Interviewer: How does a binder grip a surface where charged side chains, which are comfortable in water, lie among prolines and aromatic rings? That is the problem at this site on a GAF domain-containing protein from Leeia. The binder is a nanobody, numbered sequentially along its chain.

Target sequence: MSKELVFNALGQLLQDQVGFRLFTITRVVPGTQEVERIYTTDPATYPVTGRKPILPDAWTEQVLIQRQPFLARQAADFKPYFPDHDKLVQMGLGCVINYPVSNEQGELLGTINLLDAPGQYQDDTVARCAALQSEVRQAFAHFNTAHP

Starting nanobody: QVQLVESGGGLVQAGGSLRLSCAASGRTSSISFMGWFRQAPGKEREIVGAINVYSGTTYYADSVRGRVTISRDYAQNTVYLQMNSLKPEDTAVYYCAAATPPFGSSVLSVGSYDYWGQGTQVTVSS

Predicted starting complex, target first:
């Protein structure tokens, strides 16, 4: 199954179970300290990109090292971490979930990133993402097998 | 695709001033930051400064702080680098760059920038 079919199916599932105005997928490139955006529902604004280094900060420590999801309920919550916060606000986005994805061996695969209007995401929204971990892991595994 | 074209480079005497321009075209809605970098012969490419294209917030490297100003004309997708009190050490190829950074990325790092211009030479004579 092509990456587009797998991630589109995951996106539809996440739309139905969680909700979003913007959905992207970032992977950790296997064997590196680099990330790349590998899927986006808004390619004009947030295109698939090449590899970028992981640079340490509080967000990478929480999400990529400690494997803890990041939840922003409003723009003020993500402003300290997201250099592009003004762009997100201009797009009408005001809440974010960055959900880390690990394989069964505990190795980090990347994140799914969901954004919506202010106030749309709460703690139970994060729990809904957690309930879909198996589907998310499977999509990452499929992509990484095709793209070592 | 985003295309970046620098202009305004040239020869200038030490103590002089020069203004560089960078025009962006193509899929410019994907750009959140524009940056100026330079590379002197035999050296690595380094940040000069950056600007958030939505808020206008600017960032500068310590080596040029107080001598340069970055500004923008959002309507024309153009960013400027005003350089004053130029020194021979400022001699370099100057590059414009643009980024849509991943969440949590530094906008001061070369690796955060996705698109690059061809560069414009600035030569400061003693």
């Amino acid at each position: 199954m092509s990456k587009e079919l797998v991630f589109n199916a995951l996106g539809q599932l996440l739309q139905d179970q969680v909700g979003f105005r913007l959905f992207t997928i970032t992977r950790v490139v296997p064997g590196t300290q680099e990330v790349e955006r590998i899927y986006t529902t808004d390619p004009a604004t947030y295109p698939v990109t090449g590899r970028k280094p992981i640079l340490p900060d509080a967000w990478t420590e929480q999400v990529l090292i400690q494997r803890q999801p990041f939840l922003a309920r409003q723009a003020a919550d993500f402003k300290p971490y997201f250099p592009d916060h003004d762009k997100l606000v201009q797009m009408g986005l005001g809440c974010v979930i960055n959900y880390p994805v690990s394989n069964e061996q505990g190795e980090l695969l990347g994140t799914i990133n969901l954004l919506d209007a202010p106030g749309q995401y709460q703690d139970d929204t994060v729990a809904r993402c957690a309930a879909l971990q198996s589907e998310v892991r499977q999509a990452f595994a499929h992509f990484n097998t095709a793209h070592p | 695709q985003v295309q970046l074209v620098e202009s305004g480079g040239g020869l200038v005497q030490a103590g002089g001033s020069l203004r560089l321009s960078c025009a962006a075209s193509g899929r410019t809605s994907s750009i959140s930051f524009m940056g100026w970098f330079r590379q002197a012969p035999g050296k690595e490419r380094e940040i000069v400064g950056a600007i958030n294209v939505y808020s206008g917030t600017t960032y500068y490297a310590d080596s040029v702080r107080g001598r340069v100003t970055i500004s923008r004309d959002y309507a024309q997708n153009t960013v400027y680098l005003q350089m004053n009190s130029l020194k021979p050490e400022d001699t370099a190829v100057y590059y414009c760059a643009a980024a849509t950074p991943p969440f949590g990325s530094s906008v001061l790092s070369v690796g955060s920038y996705d698109y690059w211009g061809q560069g414009t030479q600035v030569t400061v004579s003693s």

Designer: Everything said here about contacts and binding comes from computed structures, with nothing measured. At the start, the nanobody's CDR1 loop lies against target A44, P47, P83 and K87. CDR2 meets the target helix carrying D86 and Q90, while CDR3 reaches target Y46, K52 and F82.

Interviewer: The first round is V53→T, in CDR2. What happens?

Designer: It ranks lower than the start and is dropped. Binder V53 has no stable contact with the target, and the variant cannot be placed reliably. Threonine swaps a methyl for a hydroxyl, but the contacts don't explain why that matters.

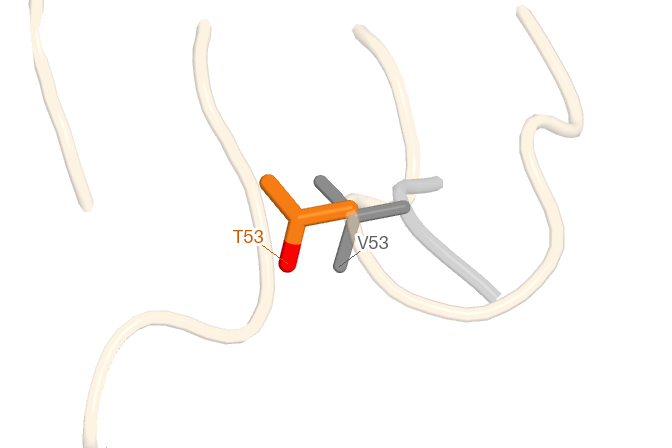
Close-up of V53→T, old side chain gray and new one orange; target residues, blue in close-ups, are too distant to appear here. In every panel, a dashed line is a polar contact in that particular model; the text follows the consensus of the predictions, so the two can differ.

Interviewer: And S30→L, in CDR1?

Designer: Predicted affinity falls sharply. The serine rests against target T45 and P47, with its backbone hydrogen-bonded to target K87. With leucine there is no dependable binding arrangement, which suggests too little room for a large, branched side chain.

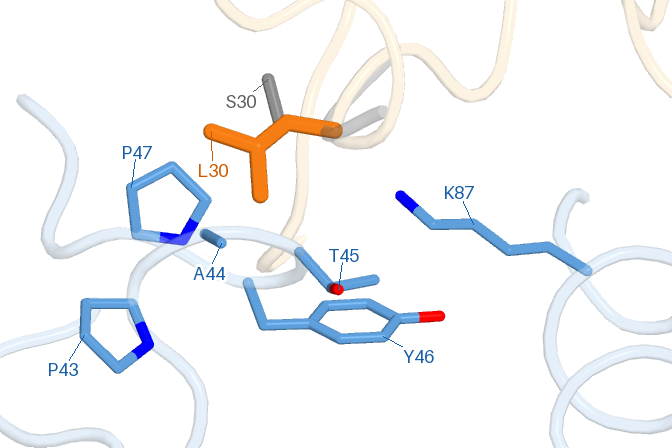
S30→L laid onto the earlier pose, with target A44, T45, P47 and K87.

Interviewer: What about F33→W in the same loop?

Designer: That is a far poorer predicted binder. The phenylalanine lies against target P83, a favorable pairing of an aromatic ring with proline. Tryptophan is aromatic too, yet no convincing complex forms, so its larger ring system may not fit.

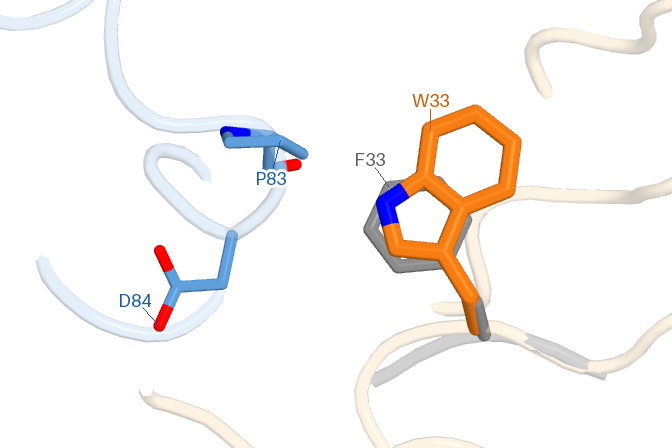
F33→W superimposed on the earlier pose, beside target P83 and D84.

Interviewer: How does S55→R fare in CDR2?

Designer: It ranks far lower. The serine hydrogen-bonds to target D86. Arginine could in principle pair with that acid, but the variant has no well-defined position on the target. Perhaps arginine is too long for a gap that a hydroxyl already spans.

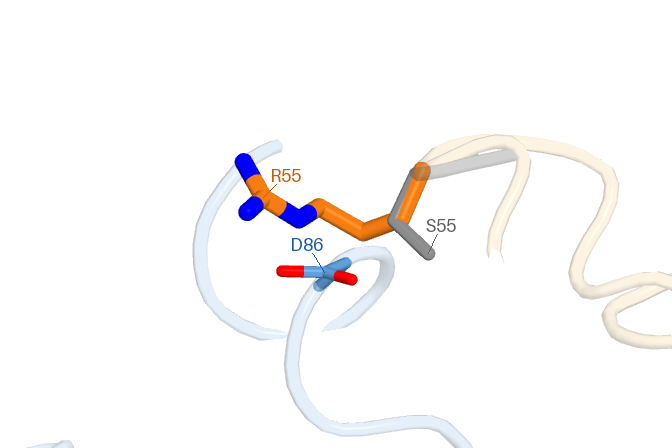
S55→R laid onto the earlier pose, with target D86.

Interviewer: What does G104→Y do in CDR3?

Designer: It is predicted to be harmful. The glycine only grazes the target, near L55, F82 and P83, and the tyrosine variant's placement is uncertain. The loop may need glycine's small size or its backbone freedom.

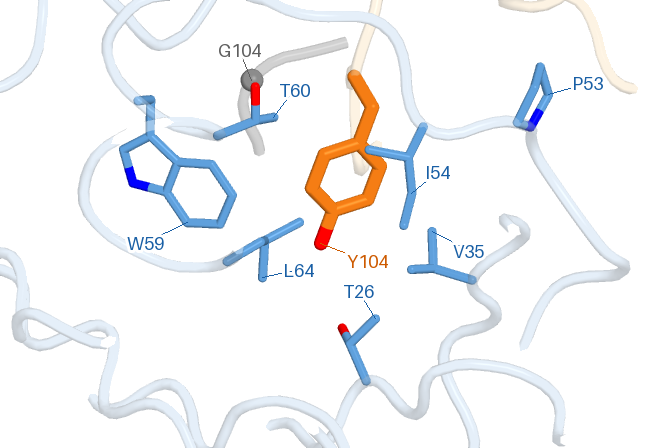
G104→Y with target residues including I54, W59 and T60.

Interviewer: Next comes M34→I/T100→A/F103→P, spanning CDR1 and CDR3. What is the result?

Designer: Predicted affinity falls steeply, so the start remains the running best. Binder M34 has no lasting target contact. T100 touches target Y46 and bonds through its backbone to target K52, while F103 nestles against target F82, N113 and L115. The variant yields no trustworthy complex, and the blame cannot be assigned to any one mutation.

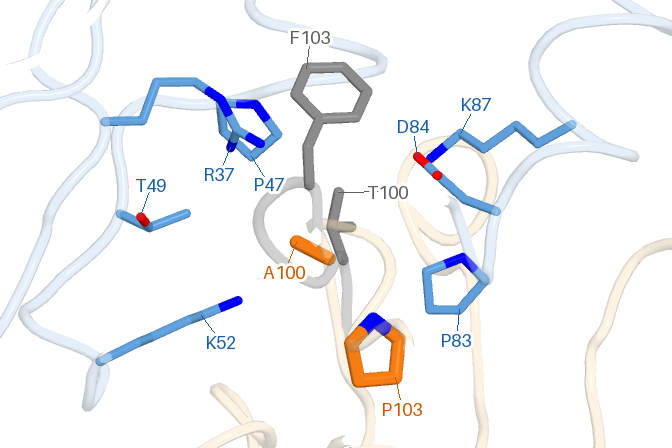
F103→P and T100→A laid onto the earlier pose, with target R37, P47, K52 and P83.

Interviewer: And A99→D, in CDR3?

Designer: This is a far better predicted binder and becomes the running best. Alanine makes no consistent contact, whereas aspartate forms a salt bridge with target K52. The backbone of binder T100 switches its hydrogen bond from target K52 to R37, binder F33 gains contact with target D84, and binder P102 with target E36. Giving the lysine a polar side chain as a partner probably helps settle the loop.

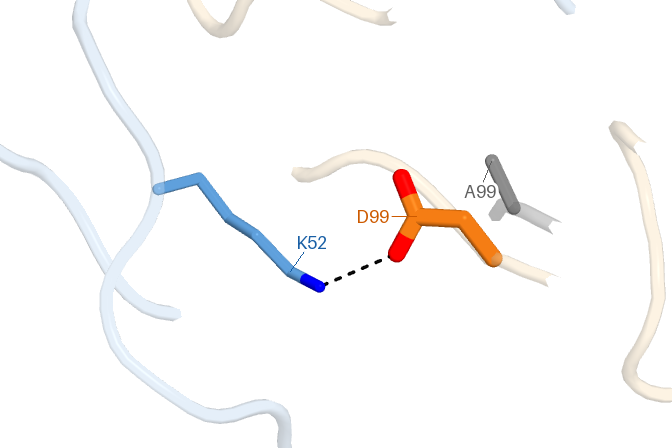
A99→D beside target K52.

Interviewer: With that in place, what about P102→I?

Designer: Predicted affinity rises, and the mutation is carried forward. Proline touches target V35, E36 and K52; isoleucine keeps those and adds target R37 and T49. Its branched hydrocarbon plausibly fits better against valine and the nonpolar stems of the charged residues. Binder P101 also gains contact with target P83 and D84, though binder S106 loses a backbone hydrogen bond to target P53.

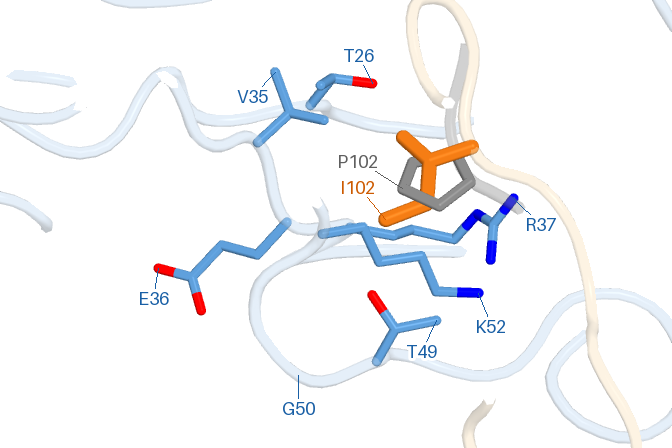
P102→I among target V35, E36, R37, T49 and K52.

Interviewer: Back in CDR1, how does S29→M compare?

Designer: It ranks about level with the running best, so serine stays. Serine's hydrogen bond to the backbone of target A44 gives way to one from methionine's own backbone to target K87. The exchange may be roughly even.

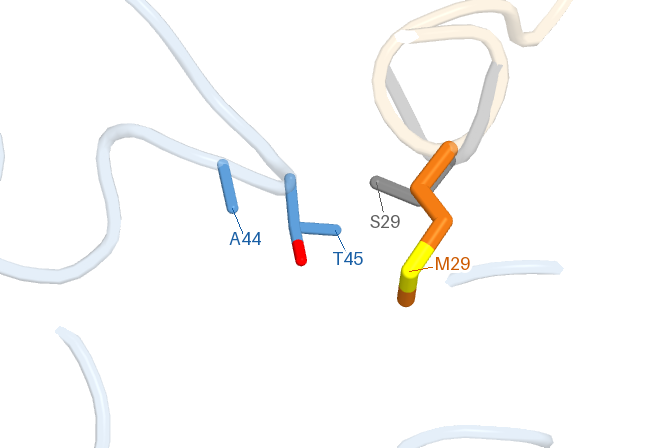
S29→M near target A44 and T45.

Interviewer: What comes of S30→A/T100→S/F103→P?

Designer: The combination ranks higher and is the new running best. Binder A30 stays against target P47 and trades the backbone bond to target K87 for one to the backbone of target A44. Binder S100 leaves target Y46 and K52 to hydrogen-bond with target R37 through both backbone and side chain. Binder P103 retains target W59 and F82, which suit a proline ring, but gives up N113 and L115. Binder D114 also picks up target T49 and G50.

No single mutation can take the credit. Since F103→P also appears in the combination that ranks far lower, proline here seems acceptable when the surrounding residues suit it.

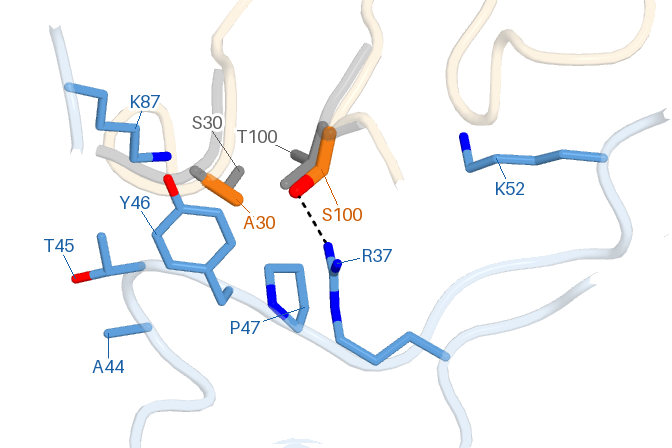
T100→S and S30→A with target R37, A44, Y46, P47 and K87.

Interviewer: Farther along CDR3, what does S112→Y do?

Designer: It makes a poorer predicted binder. Both residues bond through the backbone to target K52, but serine also leans on that lysine, while tyrosine lies against target P83. Binder D99 loses its salt bridge and binder S32 its hydrogen bond to target K87. Despite some new contacts elsewhere, the ring appears to disturb the polar network.

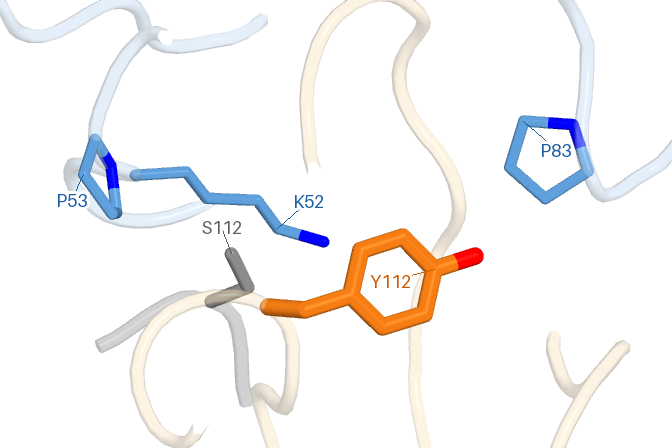
S112→Y with target K52, P53 and P83.

Interviewer: And V107→I?

Designer: It is predicted to be harmless but brings no gain, so valine is retained. Either side chain sits against target P83, and the extra carbon apparently finds nothing more to cover.

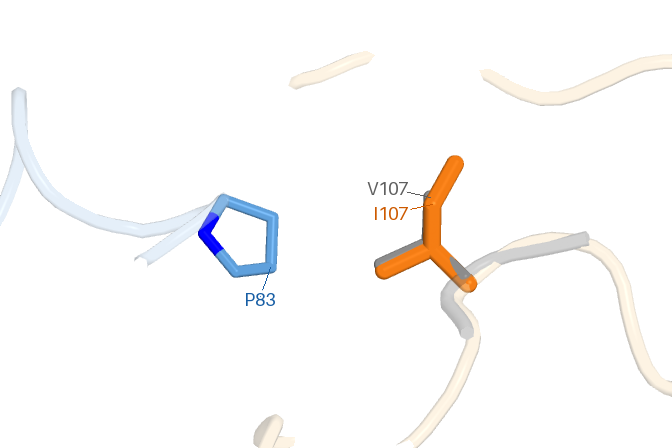
V107→I next to target P83.

Interviewer: This round returns to CDR1 with F33→K. How does it go?

Designer: Predicted affinity falls. Lysine loses the ring's contact with target P83 and finds no steady partner, even with the acidic target D84 nearby. Binder D114 also loses its bond to the backbone of target G50. Together with the tryptophan result, this suggests a need for a nonpolar group of about phenylalanine's size.

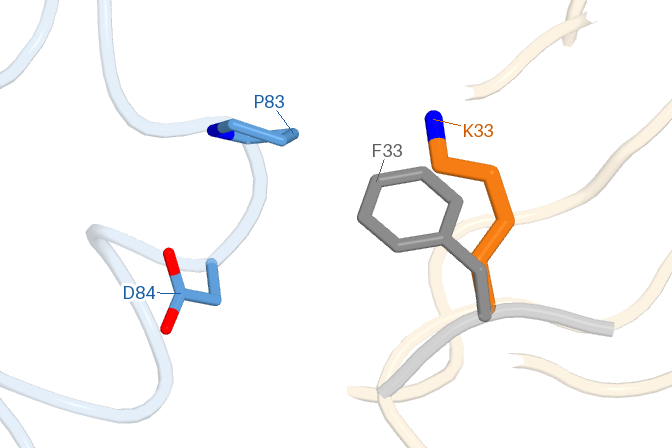
F33→K beside target P83 and D84.

Interviewer: What about P101→D, in CDR3?

Designer: That ranks far below the running best. The backbone bond to target R37 survives, but proline's contact with target P83 is replaced by an acid pressed against target D84. Repulsion between the like charges is a likely cause, possibly compounded by losing proline's rigidity.

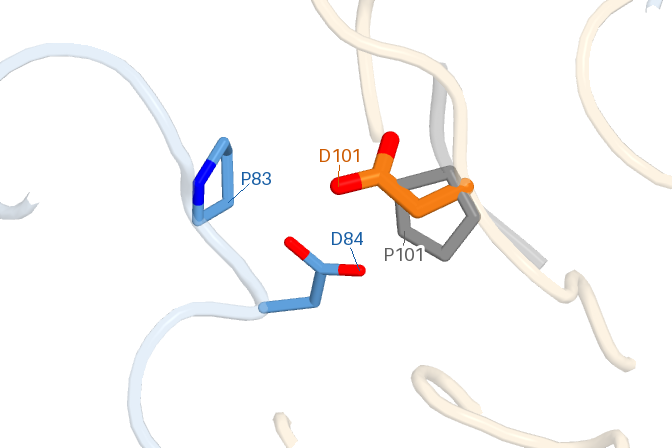
P101→D with target P83 and D84.

Interviewer: How does D99→N turn out?

Designer: Predicted affinity is essentially unchanged, and aspartate stays. The salt bridge to target K52 becomes a hydrogen bond, and some packing by binder P101, S105 and D114 is lost. It seems that the lysine needs a polar partner here, but not necessarily a charged one.

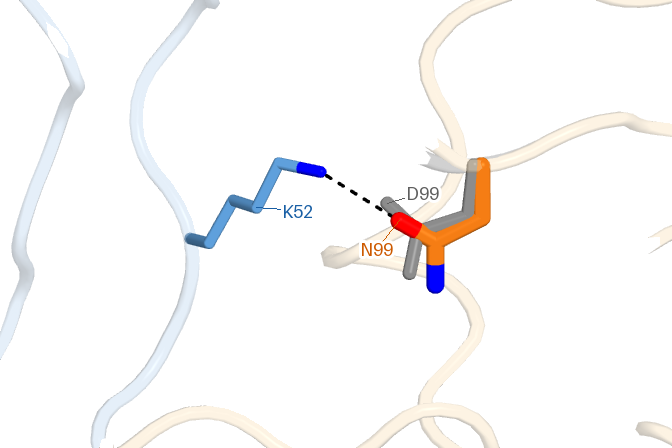
D99→N beside target K52.

Interviewer: And G104→E?

Designer: The mutation is predicted to be harmful and is not kept. Glutamate preserves glycine's backbone bond to target L55 and reaches target W59 and T60, but binder P103 loses its own contact with W59. As with tyrosine, adding a side chain may crowd or reshape this part of the loop.

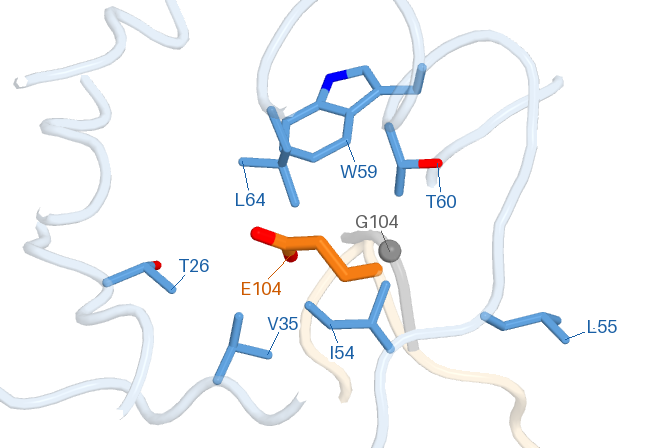
G104→E with target residues including L55, W59 and T60.

Interviewer: Which design is best overall?

Designer: The one carrying S30→A/A99→D/T100→S/P102→I/F103→P. It is a far better predicted binder than the start, and its interface is modelled with confidence.

Final sequence: QVQLVESGGGLVQAGGSLRLSCAASGRTSAISFMGWFRQAPGKEREIVGAINVYSGTTYYADSVRGRVTISRDYAQNTVYLQMNSLKPEDTAVYYCAADSPIPGSSVLSVGSYDYWGQGTQVTVSS

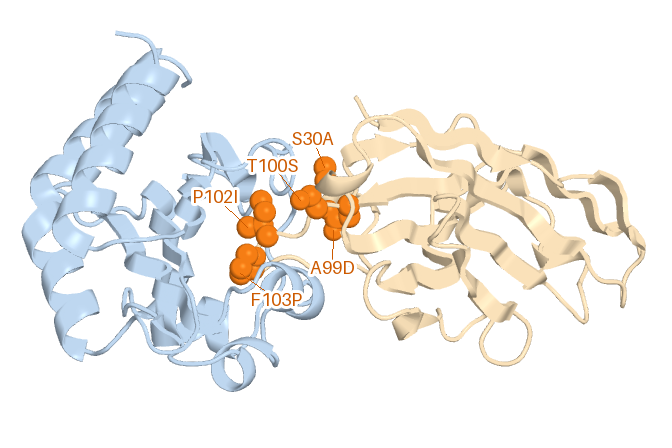
The whole final complex, with the target pale blue, the binder pale orange and side chains that differ from the start as orange spheres.

Interviewer: So what does this target want from a binder?

Designer: The predictions favor a CDR3 that supplies polar partners to target K52 and R37. That means aspartate or asparagine at binder position 99, supported by S112 and D114 around the lysine, and S100 at the arginine. They also favor compact nonpolar packing, with binder I102 over the target strand from V35 to R37, and binder P103 against target W59 and F82. Target P83 is covered by binder F33, P101 and valine or isoleucine at 107, while target P47 suits a small residue at binder position 30. The evidence for A30, S100 and P103 applies only to the set.

The predictions disfavor extra bulk at binder positions 30, 33 and 112, lysine at 33, threonine at 53, arginine at 55, a large replacement for G104, and an acid at 101, where it faces target D84.